Scientist: The target is a bifunctional nuclease family protein from Halorussus.

Target sequence: MDADIDAVRVAMTDDGPVPVIVLAPNDEEGVLPIFIGFEEAVSIARGMEAEDIGRPMTHDLTLDLVEELGGRVTRVVVSALEDNTYIADLHVDTPRGEAVVDARPSDSLALAARTNAPVEVEDDVFESGRRDRDEFDQLQDIKEVVDLEP

Starting minibinder: MISKKKFKKLIFYLAIELRVNGEEKEKEYFKLLKKVAKEKVGYSKDEFNDLFIRVMFAVFKYEGDTYEELASRFLSPEEVESKKKLYEELKNQ

All structures and binding outcomes here are computed predictions, not experimental measurements. What does E23L+F57R do to the binder?

Colleague: It is predicted to bind far worse. Binder F57, on helix 3, sits among the target's hydrophobic V10, F38, V42, I142, V145 and V146. Arginine pairs with target D147 but abandons most of that cluster. Binder loop residue 23 also loses its hydrogen bonds to the target backbone at F38 and E39. The starting design remains the parent.

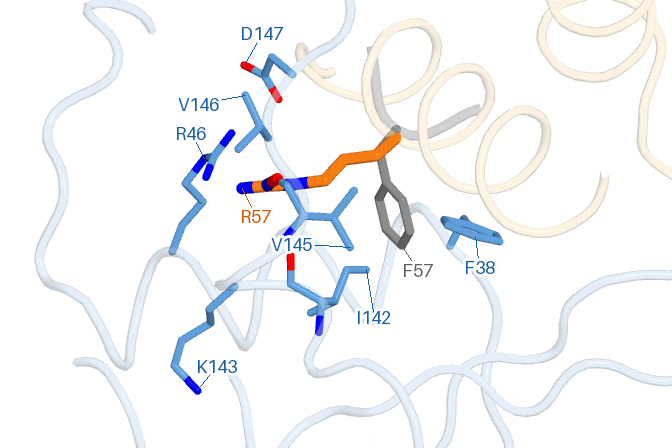
F57R near target F38, I142, V145 and D147, with the old side chain gray, the new one orange and target residues blue. Each close-up shows one of several predicted models, with close polar atoms joined by dashes; some don't hold up in repeat predictions, and the text doesn't count them.

Scientist: What about E23M+F60D?

Colleague: Computed binding goes down sharply. Methionine only grazes target F38 and cannot reproduce glutamate's hydrogen bonds. On helix 3, binder D60 makes a backbone hydrogen bond with target R55, but the ring that covered target F38 and E39 is gone.

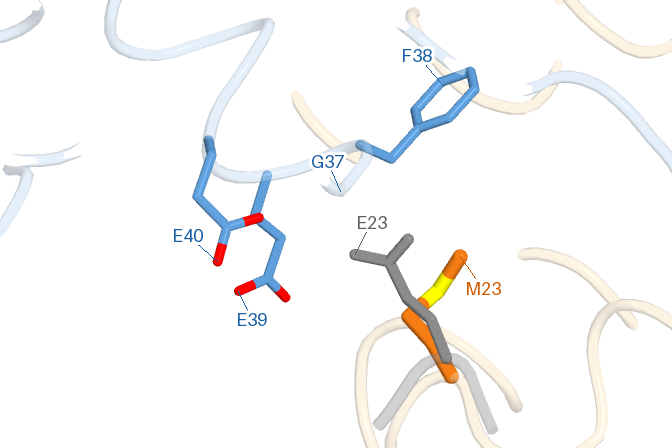
E23M beside target G37, F38, E39 and E40.

Scientist: And K61A+E69D?

Colleague: Predicted binding is essentially unchanged, so the parent stays. Binder residue 61, on helix 3, bonds to target R46 through its backbone, which alanine preserves. The shorter D69, on helix 4, loses a salt bridge to target R55 that appears dispensable.

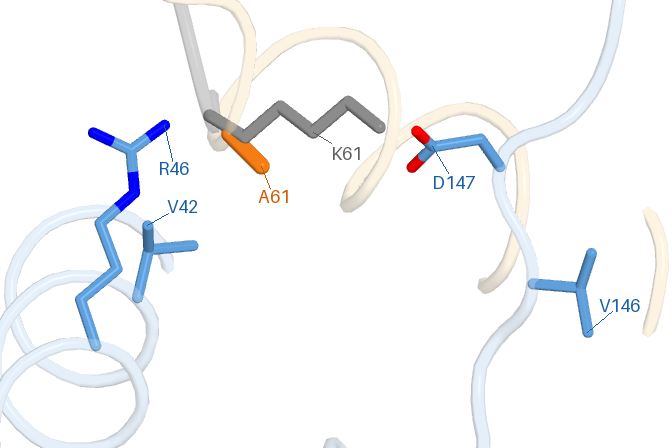
K61A near target V42, R46, V146 and D147.

Scientist: How does K34L+A58T fare?

Colleague: It is expected to be a stronger binder and becomes the parent. On helix 3, binder A58 rests against target P150, whereas threonine, with its hydroxyl, hydrogen-bonds to the backbone of target L148. On helix 2, K34L removes only a faint contact with target D14. The new bond plausibly helps, though neither replacement is tested alone.

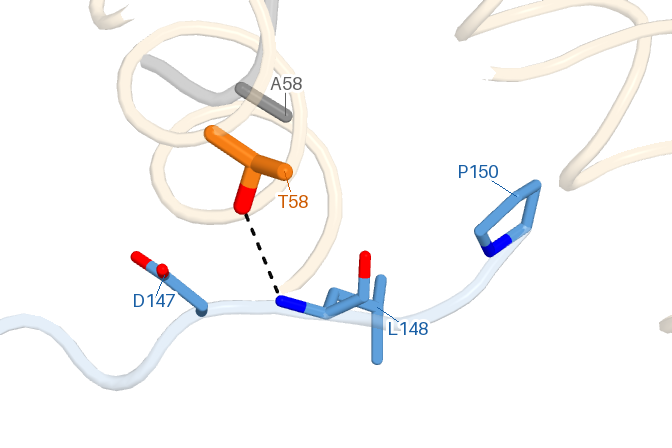
A58T beside target D147, L148 and P150.

Scientist: What does E23M+F57E do to this parent?

Colleague: It is computed to be highly unfavorable. Binder residue 23 again loses its backbone partners, shifting to target G16 and P17. Binder E57 keeps target V145 but leaves the rest of the hydrophobic cluster, probably because burying a charge is costly.

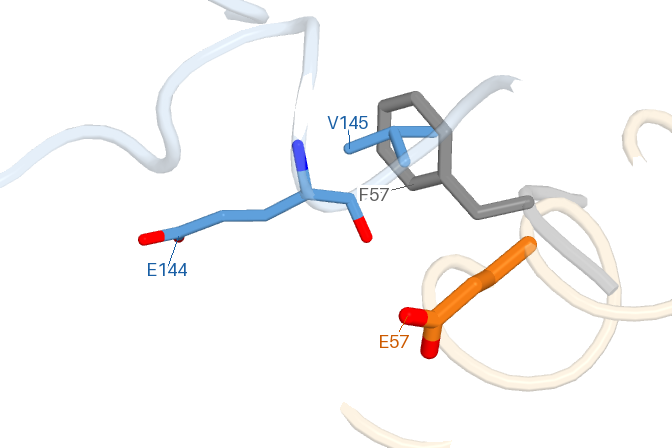
F57E near target E144 and V145, with the parent superimposed on the new pose.

Scientist: And F30R+I53G?

Colleague: This variant is predicted to bind much worse. Binder F30, on helix 2, covers target M12, D15, G16 and P17, while arginine holds only D15. On helix 3, glycine removes the side chain lying against target V10, M12, P17 and V145, and may also loosen the helix.

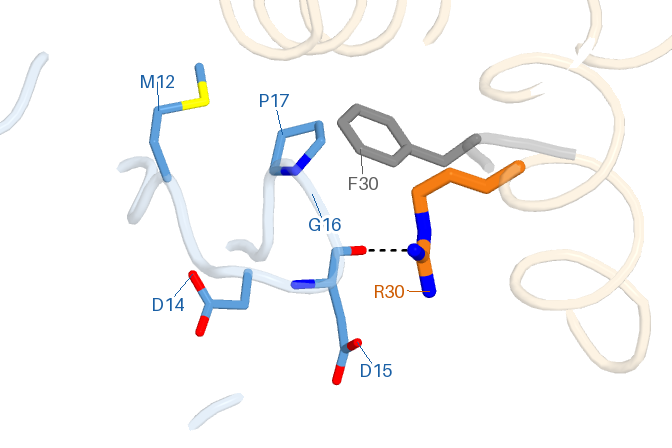
F30R beside target M12 and D14 through P17.

Scientist: What happens with F30L+R54I?

Colleague: Computed binding drops steeply. The smaller leucine retains target G16 and P17 but loses M12 and D15. On helix 3, isoleucine still touches target V145 and L148 but lacks arginine's hydrogen bonds to the V146 and D147 backbone. Either replacement could be responsible.

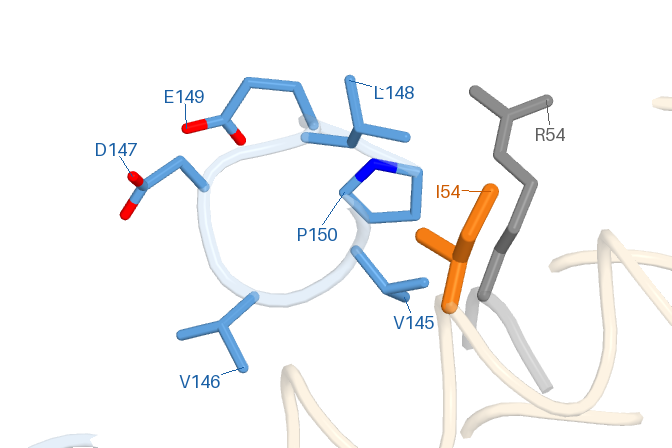
R54I along target V145 through P150.

Scientist: How about F12H+K61T?

Colleague: It is expected to be a weaker binder. On helix 1, the more polar histidine loses phenylalanine's contact with target E149 and P150, and binder K8 also releases that tail. Threonine at 61 touches target V146 but gives up this parent's salt bridge to target D147.

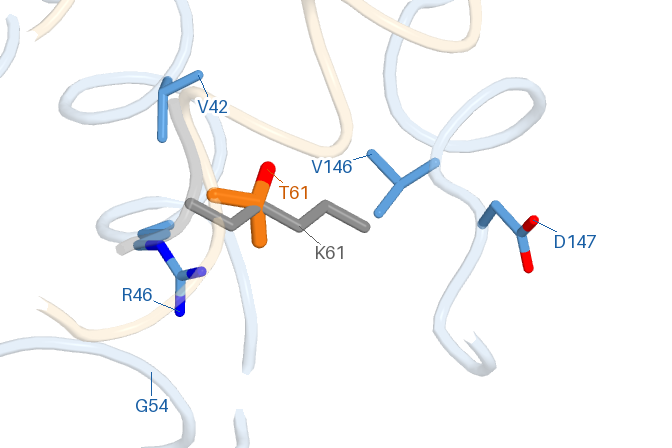
K61T near target R46, V146 and D147.

Scientist: And E26Q+R54A?

Colleague: Computed binding holds about level. Binder residue 26, on helix 2, stays against target F38 and gains a hydrogen bond to the P17 backbone. Binder A54 keeps only target L148, suggesting that arginine's hydrogen bonds are dispensable, unless glutamine compensates.

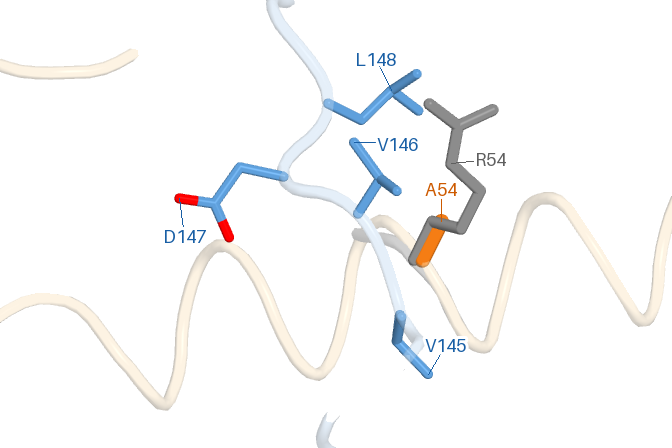
R54A beside target V145 through L148.

Scientist: What about E26F+R54K?

Colleague: It is predicted to bind about as well as the parent, which stays. Lysine preserves contact with target V145 and L148 without the backbone bonds. Binder F26 reaches target G16 and P17, but binder F30 and I53 lose target M12, so gains and losses may cancel.

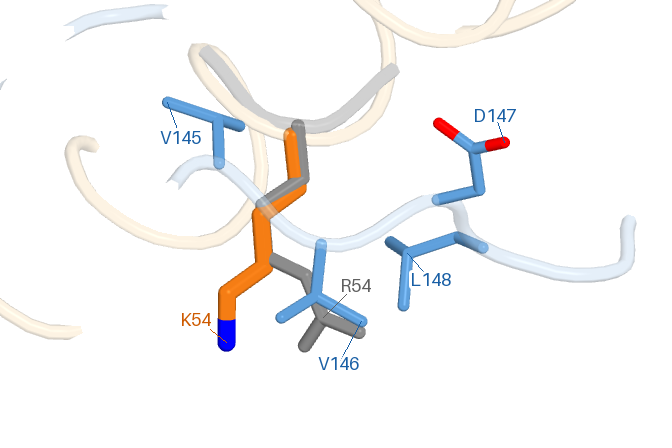
R54K beside target V145 through L148.

Scientist: What comes of K27A+F30Y?

Colleague: It is computed to be strongly unfavorable. In the parent, binder K27 on helix 2 forms a salt bridge with target D15, which alanine cannot make. The variant has no reliably predicted placement, however, so its contacts cannot explain the result.

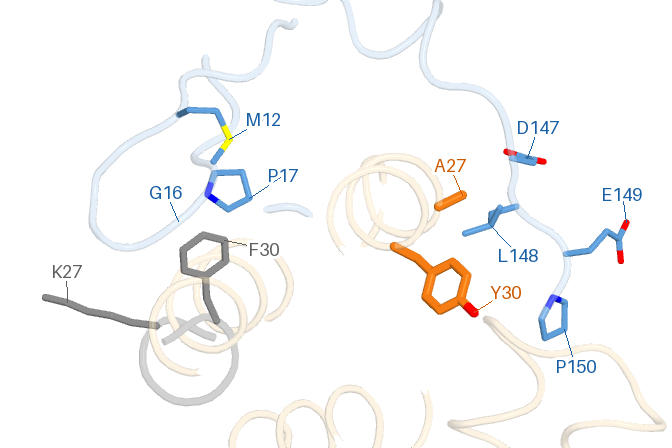
K27A+F30Y superimposed on the parent's pose, with target M12, G16, P17 and D147 through P150.

Scientist: And F30Y+L51M?

Colleague: Predicted binding hardly changes, and the parent stays. Tyrosine's ring still covers target D15, G16 and P17, while binder residue 51, on helix 3, merely brushes target L148 either way. Since tyrosine is tolerated here, K27A is the likelier cause of the previous drop.

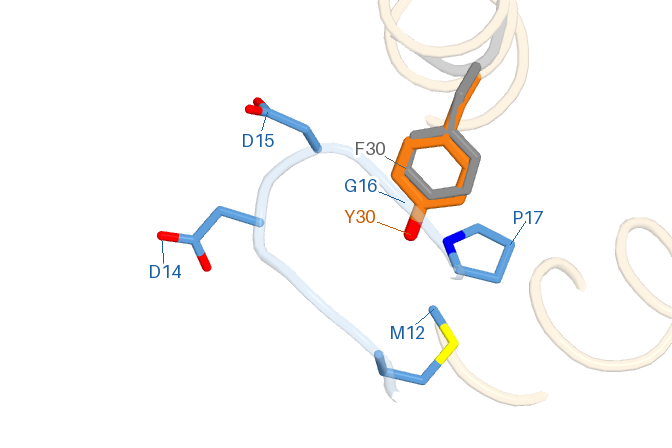
F30Y beside target M12 and D14 through P17.

Scientist: How does F57L+T58S compare?

Colleague: It is computed to be roughly neutral and is not kept. Leucine stays against target F38, I142 and V145, and serine preserves the hydrogen bond to target L148's backbone. Hydrophobicity at 57 and a hydroxyl at 58 seem more important than exact shape.

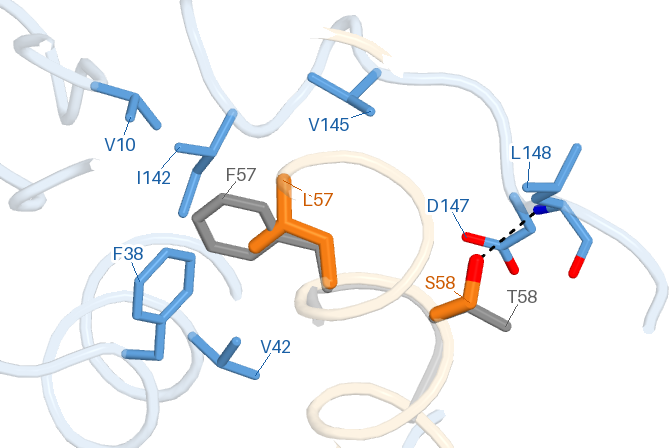
F57L+T58S among target F38, I142, V145 and L148.

Scientist: What about R54V+T58I?

Colleague: It is expected to be a much weaker binder. Isoleucine touches target P150 but has no hydroxyl for the L148 backbone. Valine keeps only target L148, and binder K8 detaches from the tail. Since alanine is tolerated at 54, T58I is suspect. Yet valine and isoleucine at 54 both accompany large drops, so their beta-branching, which suits helices poorly, may also matter.

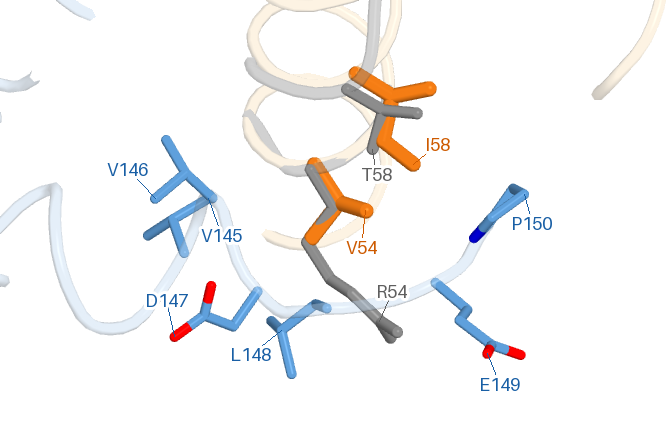
R54V+T58I along target V145 through P150.

Scientist: And K27R+Y62Q?

Colleague: Computed binding goes far down, and no dependable arrangement emerges. Arginine keeps the charge that pairs with target D15, and binder loop residue Y62 has no persistent target contact in the parent. The contacts leave this result unexplained.

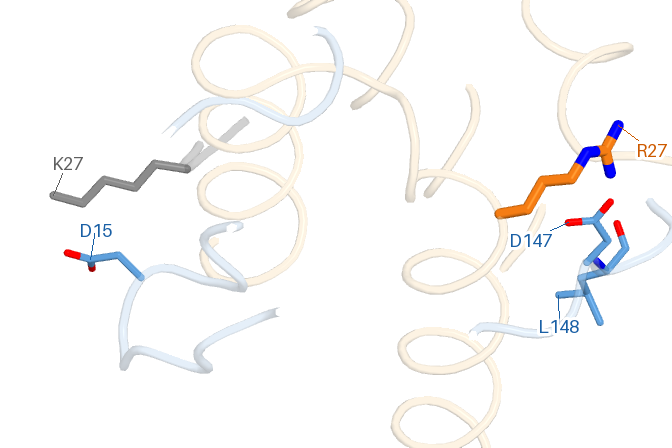
K27R superimposed on the parent's pose, with target D15, D147 and L148.

Scientist: What does F30W+K61R do?

Colleague: It is predicted to bind better and becomes the parent. Tryptophan's larger ring spans the target's D14 through P17, although it leaves M12. Arginine keeps the salt bridge to target D147, lies against V42 and hydrogen-bonds to the I142 and V145 backbone, a good use of its guanidinium group. Either replacement, or both, may supply the gain.

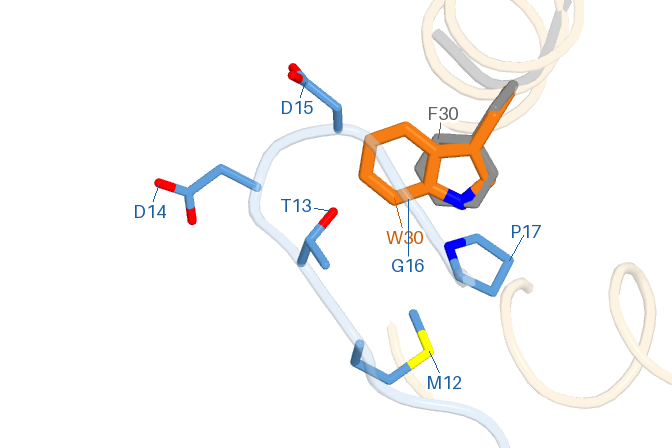
F30W along target M12 through P17.

Scientist: And N49Y+L51T?

Colleague: Computed binding goes down. On helix 3, tyrosine keeps target M12 and adds P17, while residue 51 still only skims target L148. However, binder W30, K31 and I53 lose contacts with target D14, D15 and V10, respectively. The bulky ring may displace its neighbors, or threonine may unsettle the helix.

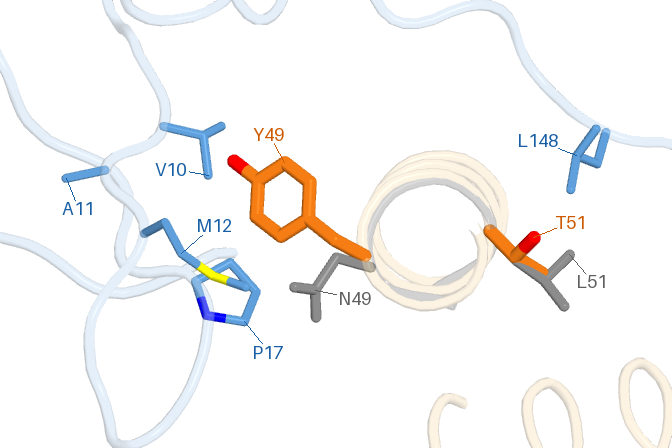
N49Y+L51T with target V10, M12, P17 and L148.

Scientist: Which design is best overall?

Colleague: The one carrying F30W+K34L+A58T+K61R, which is predicted to bind far better than the start.

Final sequence: MISKKKFKKLIFYLAIELRVNGEEKEKEYWKLLLKVAKEKVGYSKDEFNDLFIRVMFTVFRYEGDTYEELASRFLSPEEVESKKKLYEELKNQ

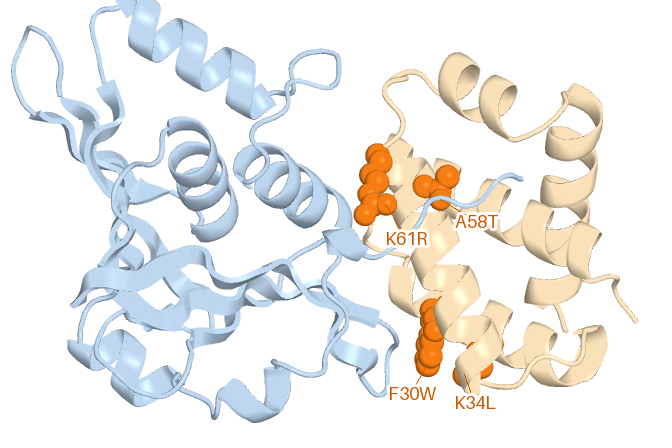
The final complex, with the target pale blue, the binder pale orange and side chains that differ from the start as orange spheres.

Scientist: What does this target want from a binder?

Colleague: The predictions favor a hydrophobic face on helix 3, with phenylalanine or leucine at 57 against target F38, I142 and V145, flanked by binder I53 and F60. They also favor an aromatic ring at 30 over the target's D15 to P17 stretch, with tryptophan in the best design.

Around these, they favor polar side chains that reach the target backbone: binder E23 for F38 and E39, threonine or serine at 58 for L148, and binder R61 for I142 and V145, with its salt bridge to D147. Binder K27, opposite target D15, and binder F12, against the tail, look worth keeping, while positions 26 and 69 seem more forgiving.

They disfavor charge at 57 or 60, glycine at 53, nonpolar replacements at 23, isoleucine at 58 and beta-branching at 54. Because the replacements come in pairs, each of these preferences remains an inference.